Target, the Swt1-like HEPN domain-containing protein from bacteria: MSNLDKIKLFAMANSLTEHQLDKIEKDFDIDLERNPKQEVQKKEYYLQFDSEFRREAKSMAEHYEVFYCLEKSIRALILQLMEERYGVNWWVDQVAEPIKVNVEKNIKRDEDSGFTIRSDEKIDYTTFGELSQIVTGNWEAFEELFKRGKRSFQKIMTNLNQLRGPIAHCSPLAEDEVVRLELTVKDWFRLME

Starting design, a 91-residue minibinder: MSEELEKLLEKIKEAVKKAVEEGYTLERIADIMYLGSKYQMVYIDELMDIIYNNDLSNEVIAKLLREAKDLQDRFNELVEEGFKRYIEQNS

This is the structural model for those sequences.
């Protein structure tokens, strides 16, 4: 048996061990978190949760990361383009009154609850649907960026908002909904070329 | 510990002792990897027999799985130390 064959056998034995431990964990509904990588150390009470919920949470965490980045990018883009076109007072001058009222309610609610102030930017207190309304209500500021037009933008934002719902409410996405999320995120970037 | 695992463990100890005393070569590291592979495969096979043919609590099963993972980690560390010593001896 060559040295290479012995090394290959060792790699195979490691793979077999991982496979059998995975099978046993699945068969008995146990999750030991055997292979932590770059992940933050988990609190000891985390293992008290049902392993099915923990597995769902891991899958849904990946989708949350995508939406966190996407929503922050959309808000930053709106802030940048609205300031460039309408100046530093764009919030007062260009945002519809119902949106302003709702944002002030959200700020007051957080202050009254004793929560940390989340941001100095009013736009960070908007809903995802309100972001869409700001863009469509000021389309001339976005027209050159969103080359596929207003209707395509609205459809993509509606789809993203629908997919956001389960993530925000601790409901798992179905397999076809995961694919739809991936395609819709790609469609978002295609709006901008 | 089964008699088969005890025999394999003694062979592993002797292979490591030989490498420490006479020097780490690629051949000796490969021999340690081979014996470790055999040990792990017998170990996991015996573990599965214990778990599936006895009425054990999930707490006991979880402990056995942790011990199996710890064993795998120890063999990987042993091999890594072997390569480290090989590099040091040949630099």

The site is a mostly helical stretch at the target's N-terminus. Binder helix 2 runs along it from target Met1 to Phe28, and helix 3 runs back from the loop around target Ile30 toward Phe10. All structures and binding effects here come from computation, not experiment. Residues belong to the binder unless identified as the target's.

## Trial 1

In p.Leu47Met + p.Tyr52Phe, Leu47 only grazes target Leu21, whereas Tyr52 hydrogen-bonds to target Lys23 and Asp27 and rests against Ile24 and Phe28. The variant is predicted to bind worse. Met47 remains peripheral. Phe52 keeps the nonpolar contacts but lacks the hydroxyl needed for hydrogen bonding, a plausible cause.

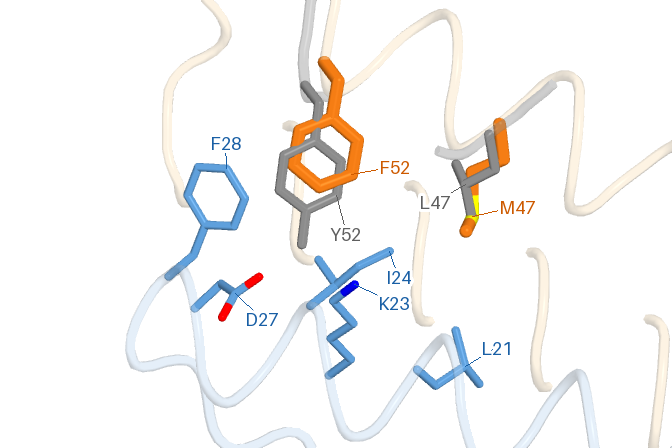
p.Tyr52Phe and p.Leu47Met near target Leu21, Lys23 and Asp27, with old side chains gray, new ones orange and target residues blue. Here and below, any dashes link polar atoms that lie close in one sampled model; the description keeps to bonds found in a majority of the models.

## Trial 2

Next comes p.Met33Ile + p.Met48Tyr + p.Tyr52Trp. Met33 lies against target Ile7 and Phe10, Met48 meets target Gln20, and Tyr52 bonds to target Asp27. The set is predicted to be very harmful. No reliable complex emerges, so crowding by the larger rings is only a conjecture.

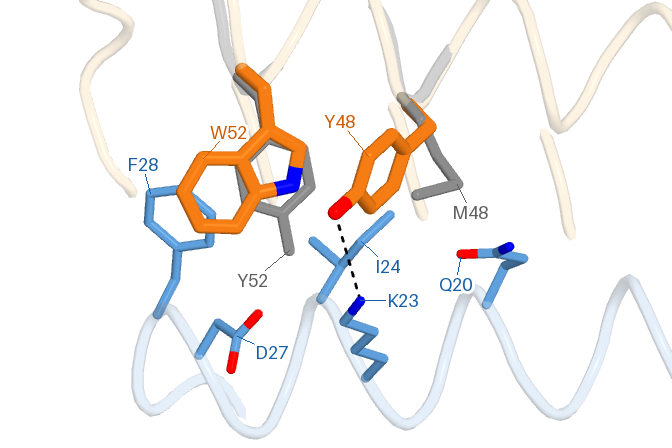
p.Tyr52Trp and p.Met48Tyr with target Gln20, Ile24 and Phe28.

## Trial 3

The replacements p.Met48Asp + p.Tyr52Leu + p.Asn58Ser alter the same Met48 and Tyr52, plus Asn58, which hydrogen-bonds to the backbone of target Phe28. A much weaker binder is expected. Asp48 gains a hydrogen bond to target Gln20, but Leu52 loses steady contact and Ser58 scarcely reaches the target. The shorter side chains probably loosen this end of the interface.

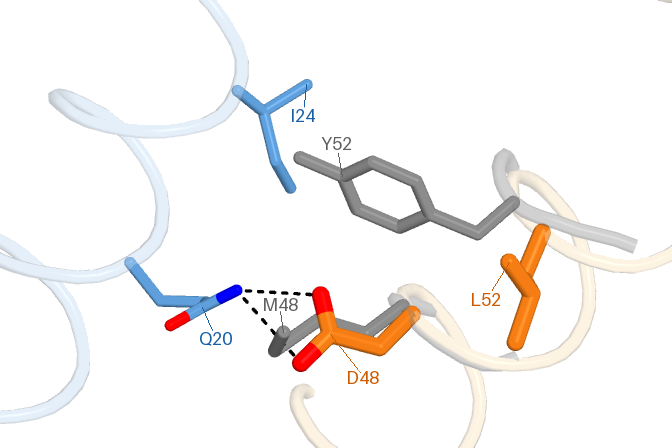
p.Tyr52Leu and p.Met48Asp near target Gln20 and Ile24, with the old binder superposed on the new pose.

## Trial 4

Of the residues in p.Val20Pro + p.Met48Ile, Val20 in helix 1 has no lasting target contact, and Met48 touches target Gln20. The pair is predicted to be harmless but no help, so the incumbent stays. Ile48 preserves the contact. Tyr52 loses its bond to target Lys23, suggesting that this bond is dispensable.

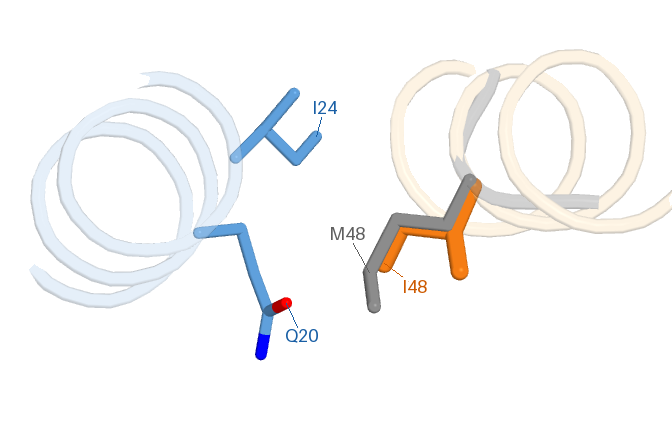
p.Met48Ile beside target Gln20 and Ile24.

## Trial 5

Before p.Ser37Thr + p.Arg66Asn, Ser37 touches target Leu9 and hydrogen-bonds to the Phe10 backbone, while Arg66 lies on target Leu32. The result is predicted to bind worse. Thr37 keeps serine's contacts and adds target Ala13, but Asn66 hardly reaches target Leu32, and Ala62 leaves target Ile30. Poorer coverage of the loop may be responsible.

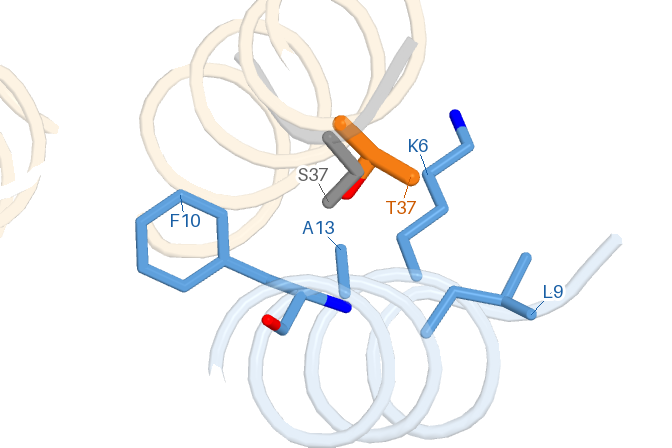
p.Ser37Thr among target Leu9, Phe10 and Ala13.

## Trial 6

In p.Leu26Gln + p.Arg66Phe + p.Ala68Gln, Arg66 is joined by two marginal residues: Leu26 near target Asn3 and Ala68 near target Leu21. This design is expected to be a far weaker binder. Its placement is uncertain, leaving no contacts to explain why.

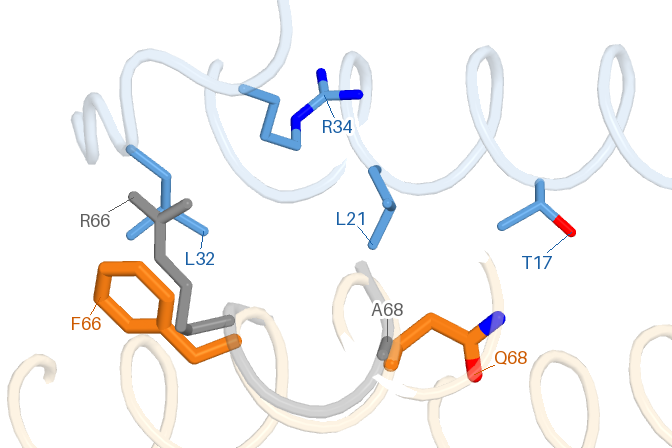
p.Ala68Gln and p.Arg66Phe near target Leu21 and Leu32.

## Trial 7

The set p.Gln40Arg + p.Asn58Leu + p.Leu65Tyr changes Gln40, which skims target Phe10 through Thr17; Asn58, bonded to the target backbone; and Leu65, against target Ile24 and Leu32. It is predicted to bind far worse, with no dependable arrangement. Leucine cannot make asparagine's side-chain hydrogen bond, and tyrosine may be too bulky at 65.

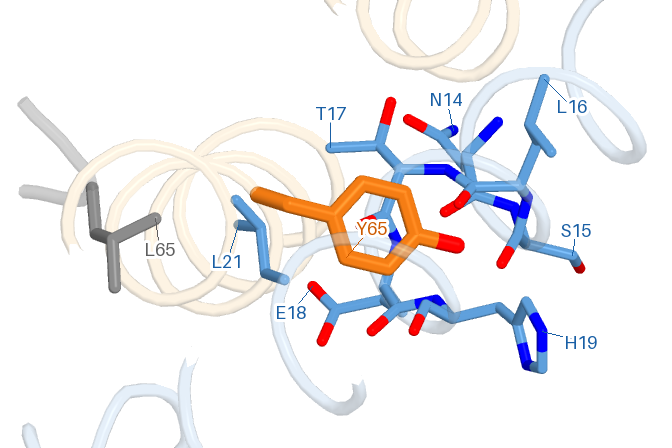
p.Leu65Tyr near target Thr17, Glu18 and Leu21, with the variant superposed on the earlier design's pose.

## Trial 8

With p.Val20Ala + p.Leu47Ala + p.Lys69Leu, the main contact residue is Lys69, which forms a salt bridge with target Glu18, touches Arg34 and hydrogen-bonds to Asn35. Val20 and Leu47 make little or no contact. The combination is predicted to be severely harmful, and the pose is unresolved. Losing the charge is one possible reason, though the alanines could also weaken the binder's fold.

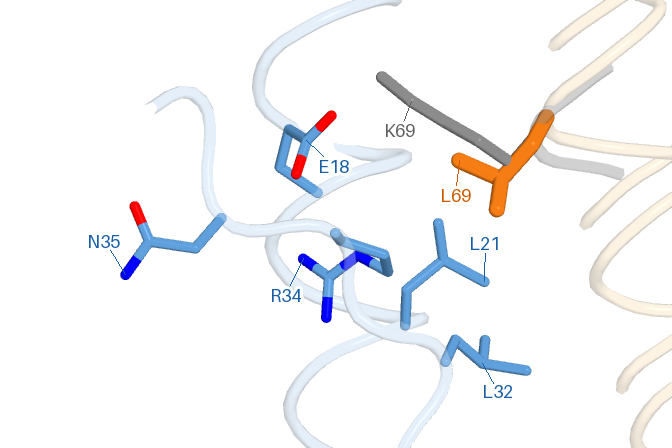
p.Lys69Leu with target Glu18, Arg34 and Asn35.

## Trial 9

Here p.Ser37Arg + p.Tyr52Asp + p.Lys69Glu replaces the partners of target Phe10, Asp27 and Glu18, respectively. A far weaker binder is expected, and no convincing complex forms. Both new acids would face target acids, inviting repulsion, while arginine may not fit where serine sat.

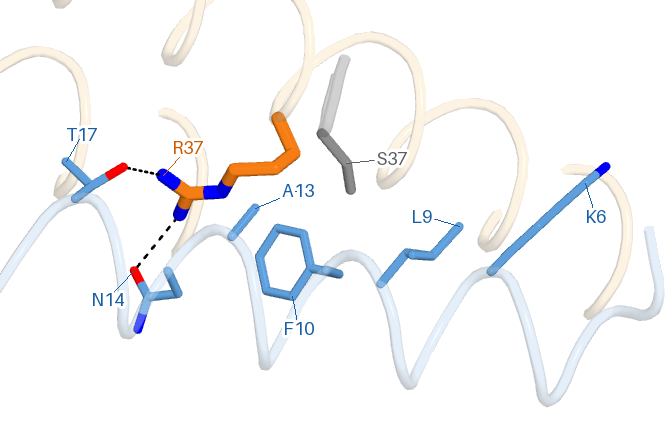
p.Ser37Arg near target Lys6, Leu9 and Phe10.

## Trial 10

In p.Glu27Tyr + p.Ile44Leu + p.Ile61Tyr, Glu27 brushes target Asn3, Ile44 meets target Gln20, and Ile61 touches target Phe28 and Ile30. The variant is predicted to bind much worse. Tyr27 settles against target Asn3 and Leu44 adds target Leu16, but Tyr61 loses target Ile30, and Tyr52 loses some contact. The ring at 61 may disturb this corner, although the contacts hardly explain so large a decline.

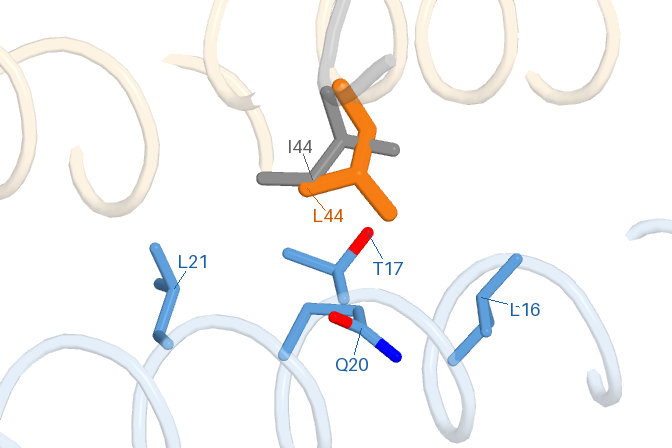
p.Ile44Leu among target Leu16, Thr17, Gln20 and Leu21.

## Trial 11

The pair p.Ser37Ala + p.Asn58Lys replaces residues that hydrogen-bond to the target backbone, at Phe10 and Phe28 respectively. It is predicted to be helpful and becomes the incumbent. Ala37 nestles against target Leu9 and Phe10. Lys58 still touches target Ile30 and now forms a salt bridge and a backbone hydrogen bond with target Asp29. The unchanged Ile44 also reaches target Leu16. Charge pairing and a snug, helix-favoring methyl group could both contribute.

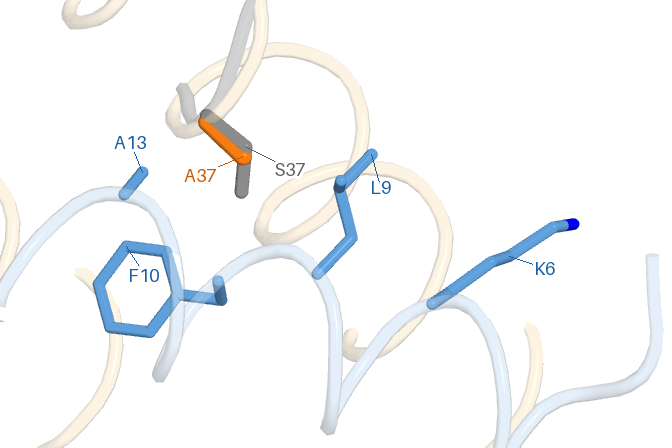
p.Ser37Ala beside target Leu9, Phe10 and Ala13.

## Trial 12

On the new incumbent, p.Asp31Ile + p.Ile44Ala changes Asp31, the salt-bridge partner of target Lys6, and Ile44, which covers target Leu16 and Gln20. The pair is predicted to be very harmful. No trustworthy pose remains, perhaps because isoleucine cannot pair with the charge and alanine leaves a gap.

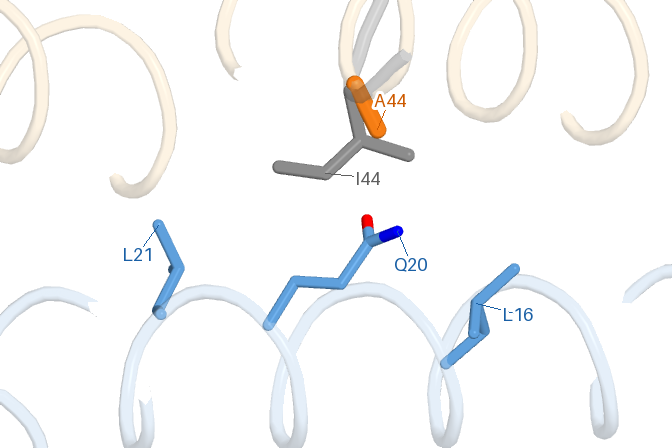
p.Ile44Ala near target Leu16, Gln20 and Leu21.

## Trial 13

In p.Met41Arg + p.Tyr52Phe + p.Lys58Leu, Met41 touches target Ala13, Tyr52 bonds to target Lys23 and Asp27, and Lys58 pairs with target Asp29. This design is expected to be a much weaker binder. The complex is poorly defined. Removing the partners of both target aspartates may be costly, as may placing a charge beside target Ala13.

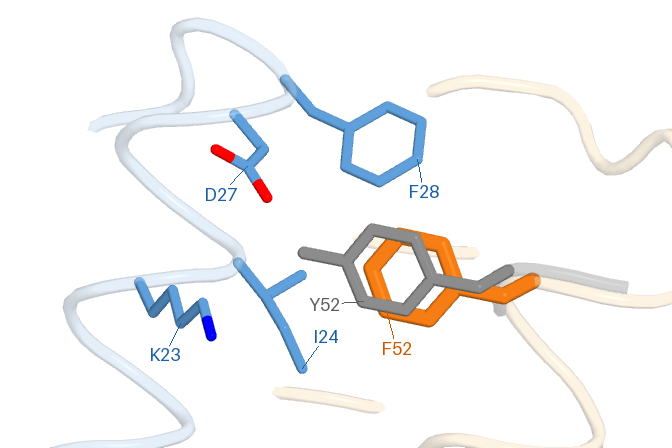
p.Tyr52Phe with target Lys23, Ile24, Asp27 and Phe28.

## Trial 14

Ahead of p.Ile44Arg + p.Gln72Asn, Ile44 covers target Leu16 and Gln20, while Gln72 touches target Thr17 and hydrogen-bonds to the side chain and backbone of Asn14. The variant is predicted to bind far worse. Arg44 retains isoleucine's contacts, but Asn72 loses its hydrogen bonds, and Lys69 parts from target Glu18. Asparagine, a methylene shorter than glutamine, probably cannot span the gap.

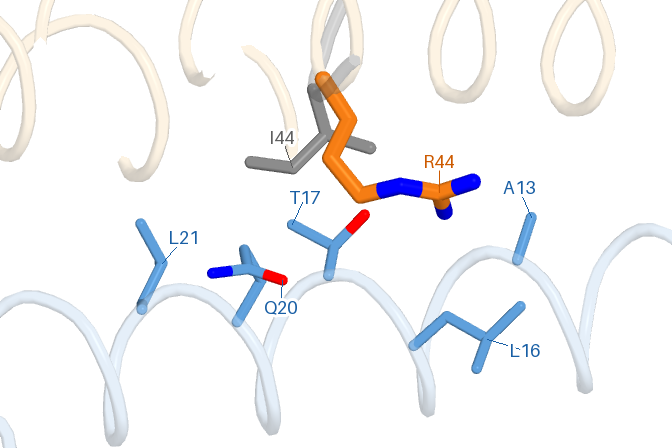
p.Ile44Arg among target Leu16, Thr17, Gln20 and Leu21.

## Trial 15

For p.Leu26Phe + p.Ala62Gly, Leu26 starts at the fringe of target Asn3 and Ala62 against target Ile30. The effect is predicted to be neutral, and the incumbent stays. Phe26 meets target Asn3 and Ile7, while Gly62 makes only faint contact with the loop. Gain and loss may cancel, or both may matter little.

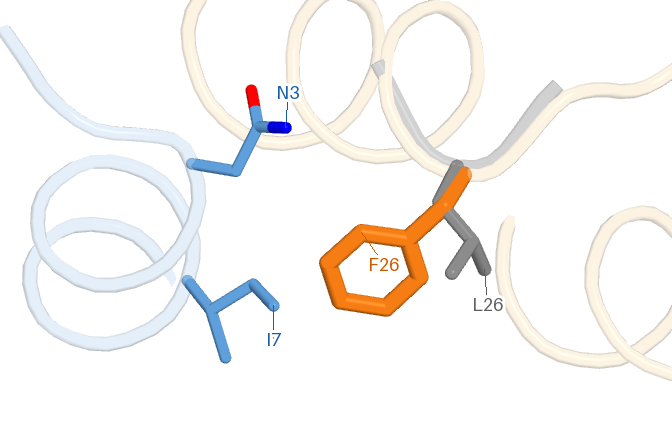
p.Leu26Phe beside target Asn3 and Ile7.

## Trial 16

In p.Gly36Ala + p.Gln40Leu + p.Ile44Met, Gly36 has no steady contact, Gln40 skims target Phe10, Asn14 and Thr17, and Ile44 covers target Leu16 and Gln20. The set is predicted to bind better and is carried forward. Ala36 meets target Phe10, although Phe75 leaves it, and Leu40 only grazes target Thr17. Met44 lies across target Thr17, Gln20 and Leu21, and Leu65 also reaches that leucine. Flexible methionine may fit this surface better, while alanine may steady the helix; their shares cannot be separated.

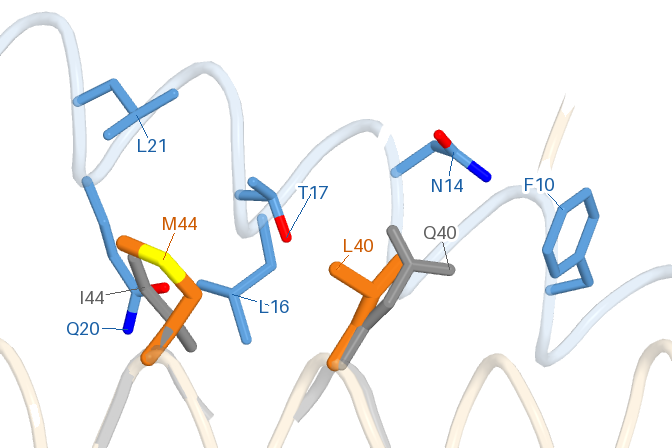
p.Ile44Met and p.Gln40Leu near target Phe10, Thr17, Gln20 and Leu21.

## What the target wants

The best design carries p.Gly36Ala + p.Ser37Ala + p.Gln40Leu + p.Ile44Met + p.Asn58Lys. It has a confidently modelled interface and is predicted to bind better than the start.

Final sequence: MSEELEKLLEKIKEAVKKAVEEGYTLERIADIMYLAAKYLMVYMDELMDIIYNNDLSKEVIAKLLREAKDLQDRFNELVEEGFKRYIEQNS

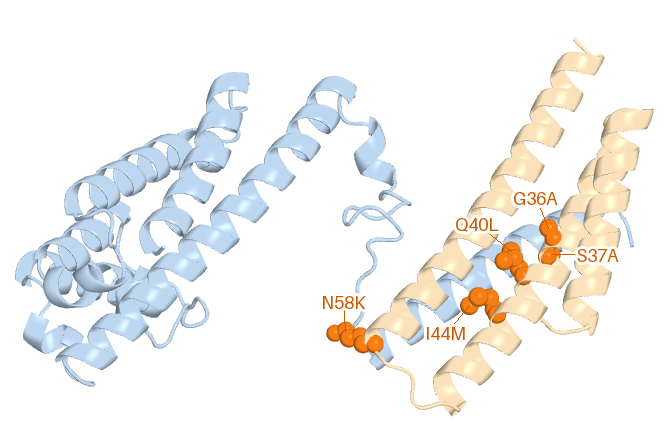
The final complex, with the target pale blue, the binder pale orange and side chains changed from the start as orange spheres.

Because replacements came in groups, individual preferences are inferences. The predictions favor nonpolar coverage along the target helix: small Ala36 and Ala37, with Met33 and Val79, around target Phe10; Met44 over target Thr17 to Leu21; methionine or isoleucine at 48; and aliphatic Ile51, Ile61 and Leu65 around target Ile24, Phe28 and Ile30.

They also favor polar partners with the right charge and reach: Asp31 for target Lys6, Tyr52 for target Asp27, Lys58 for target Asp29, Lys69 for target Glu18, and Gln72 for target Asn14. Changes to avoid, judging by the designs predicted to bind worse, include replacing Tyr52, removing those charges, shortening Arg66 or Gln72, and putting arginine at 37 or bulky rings at 61 or 65.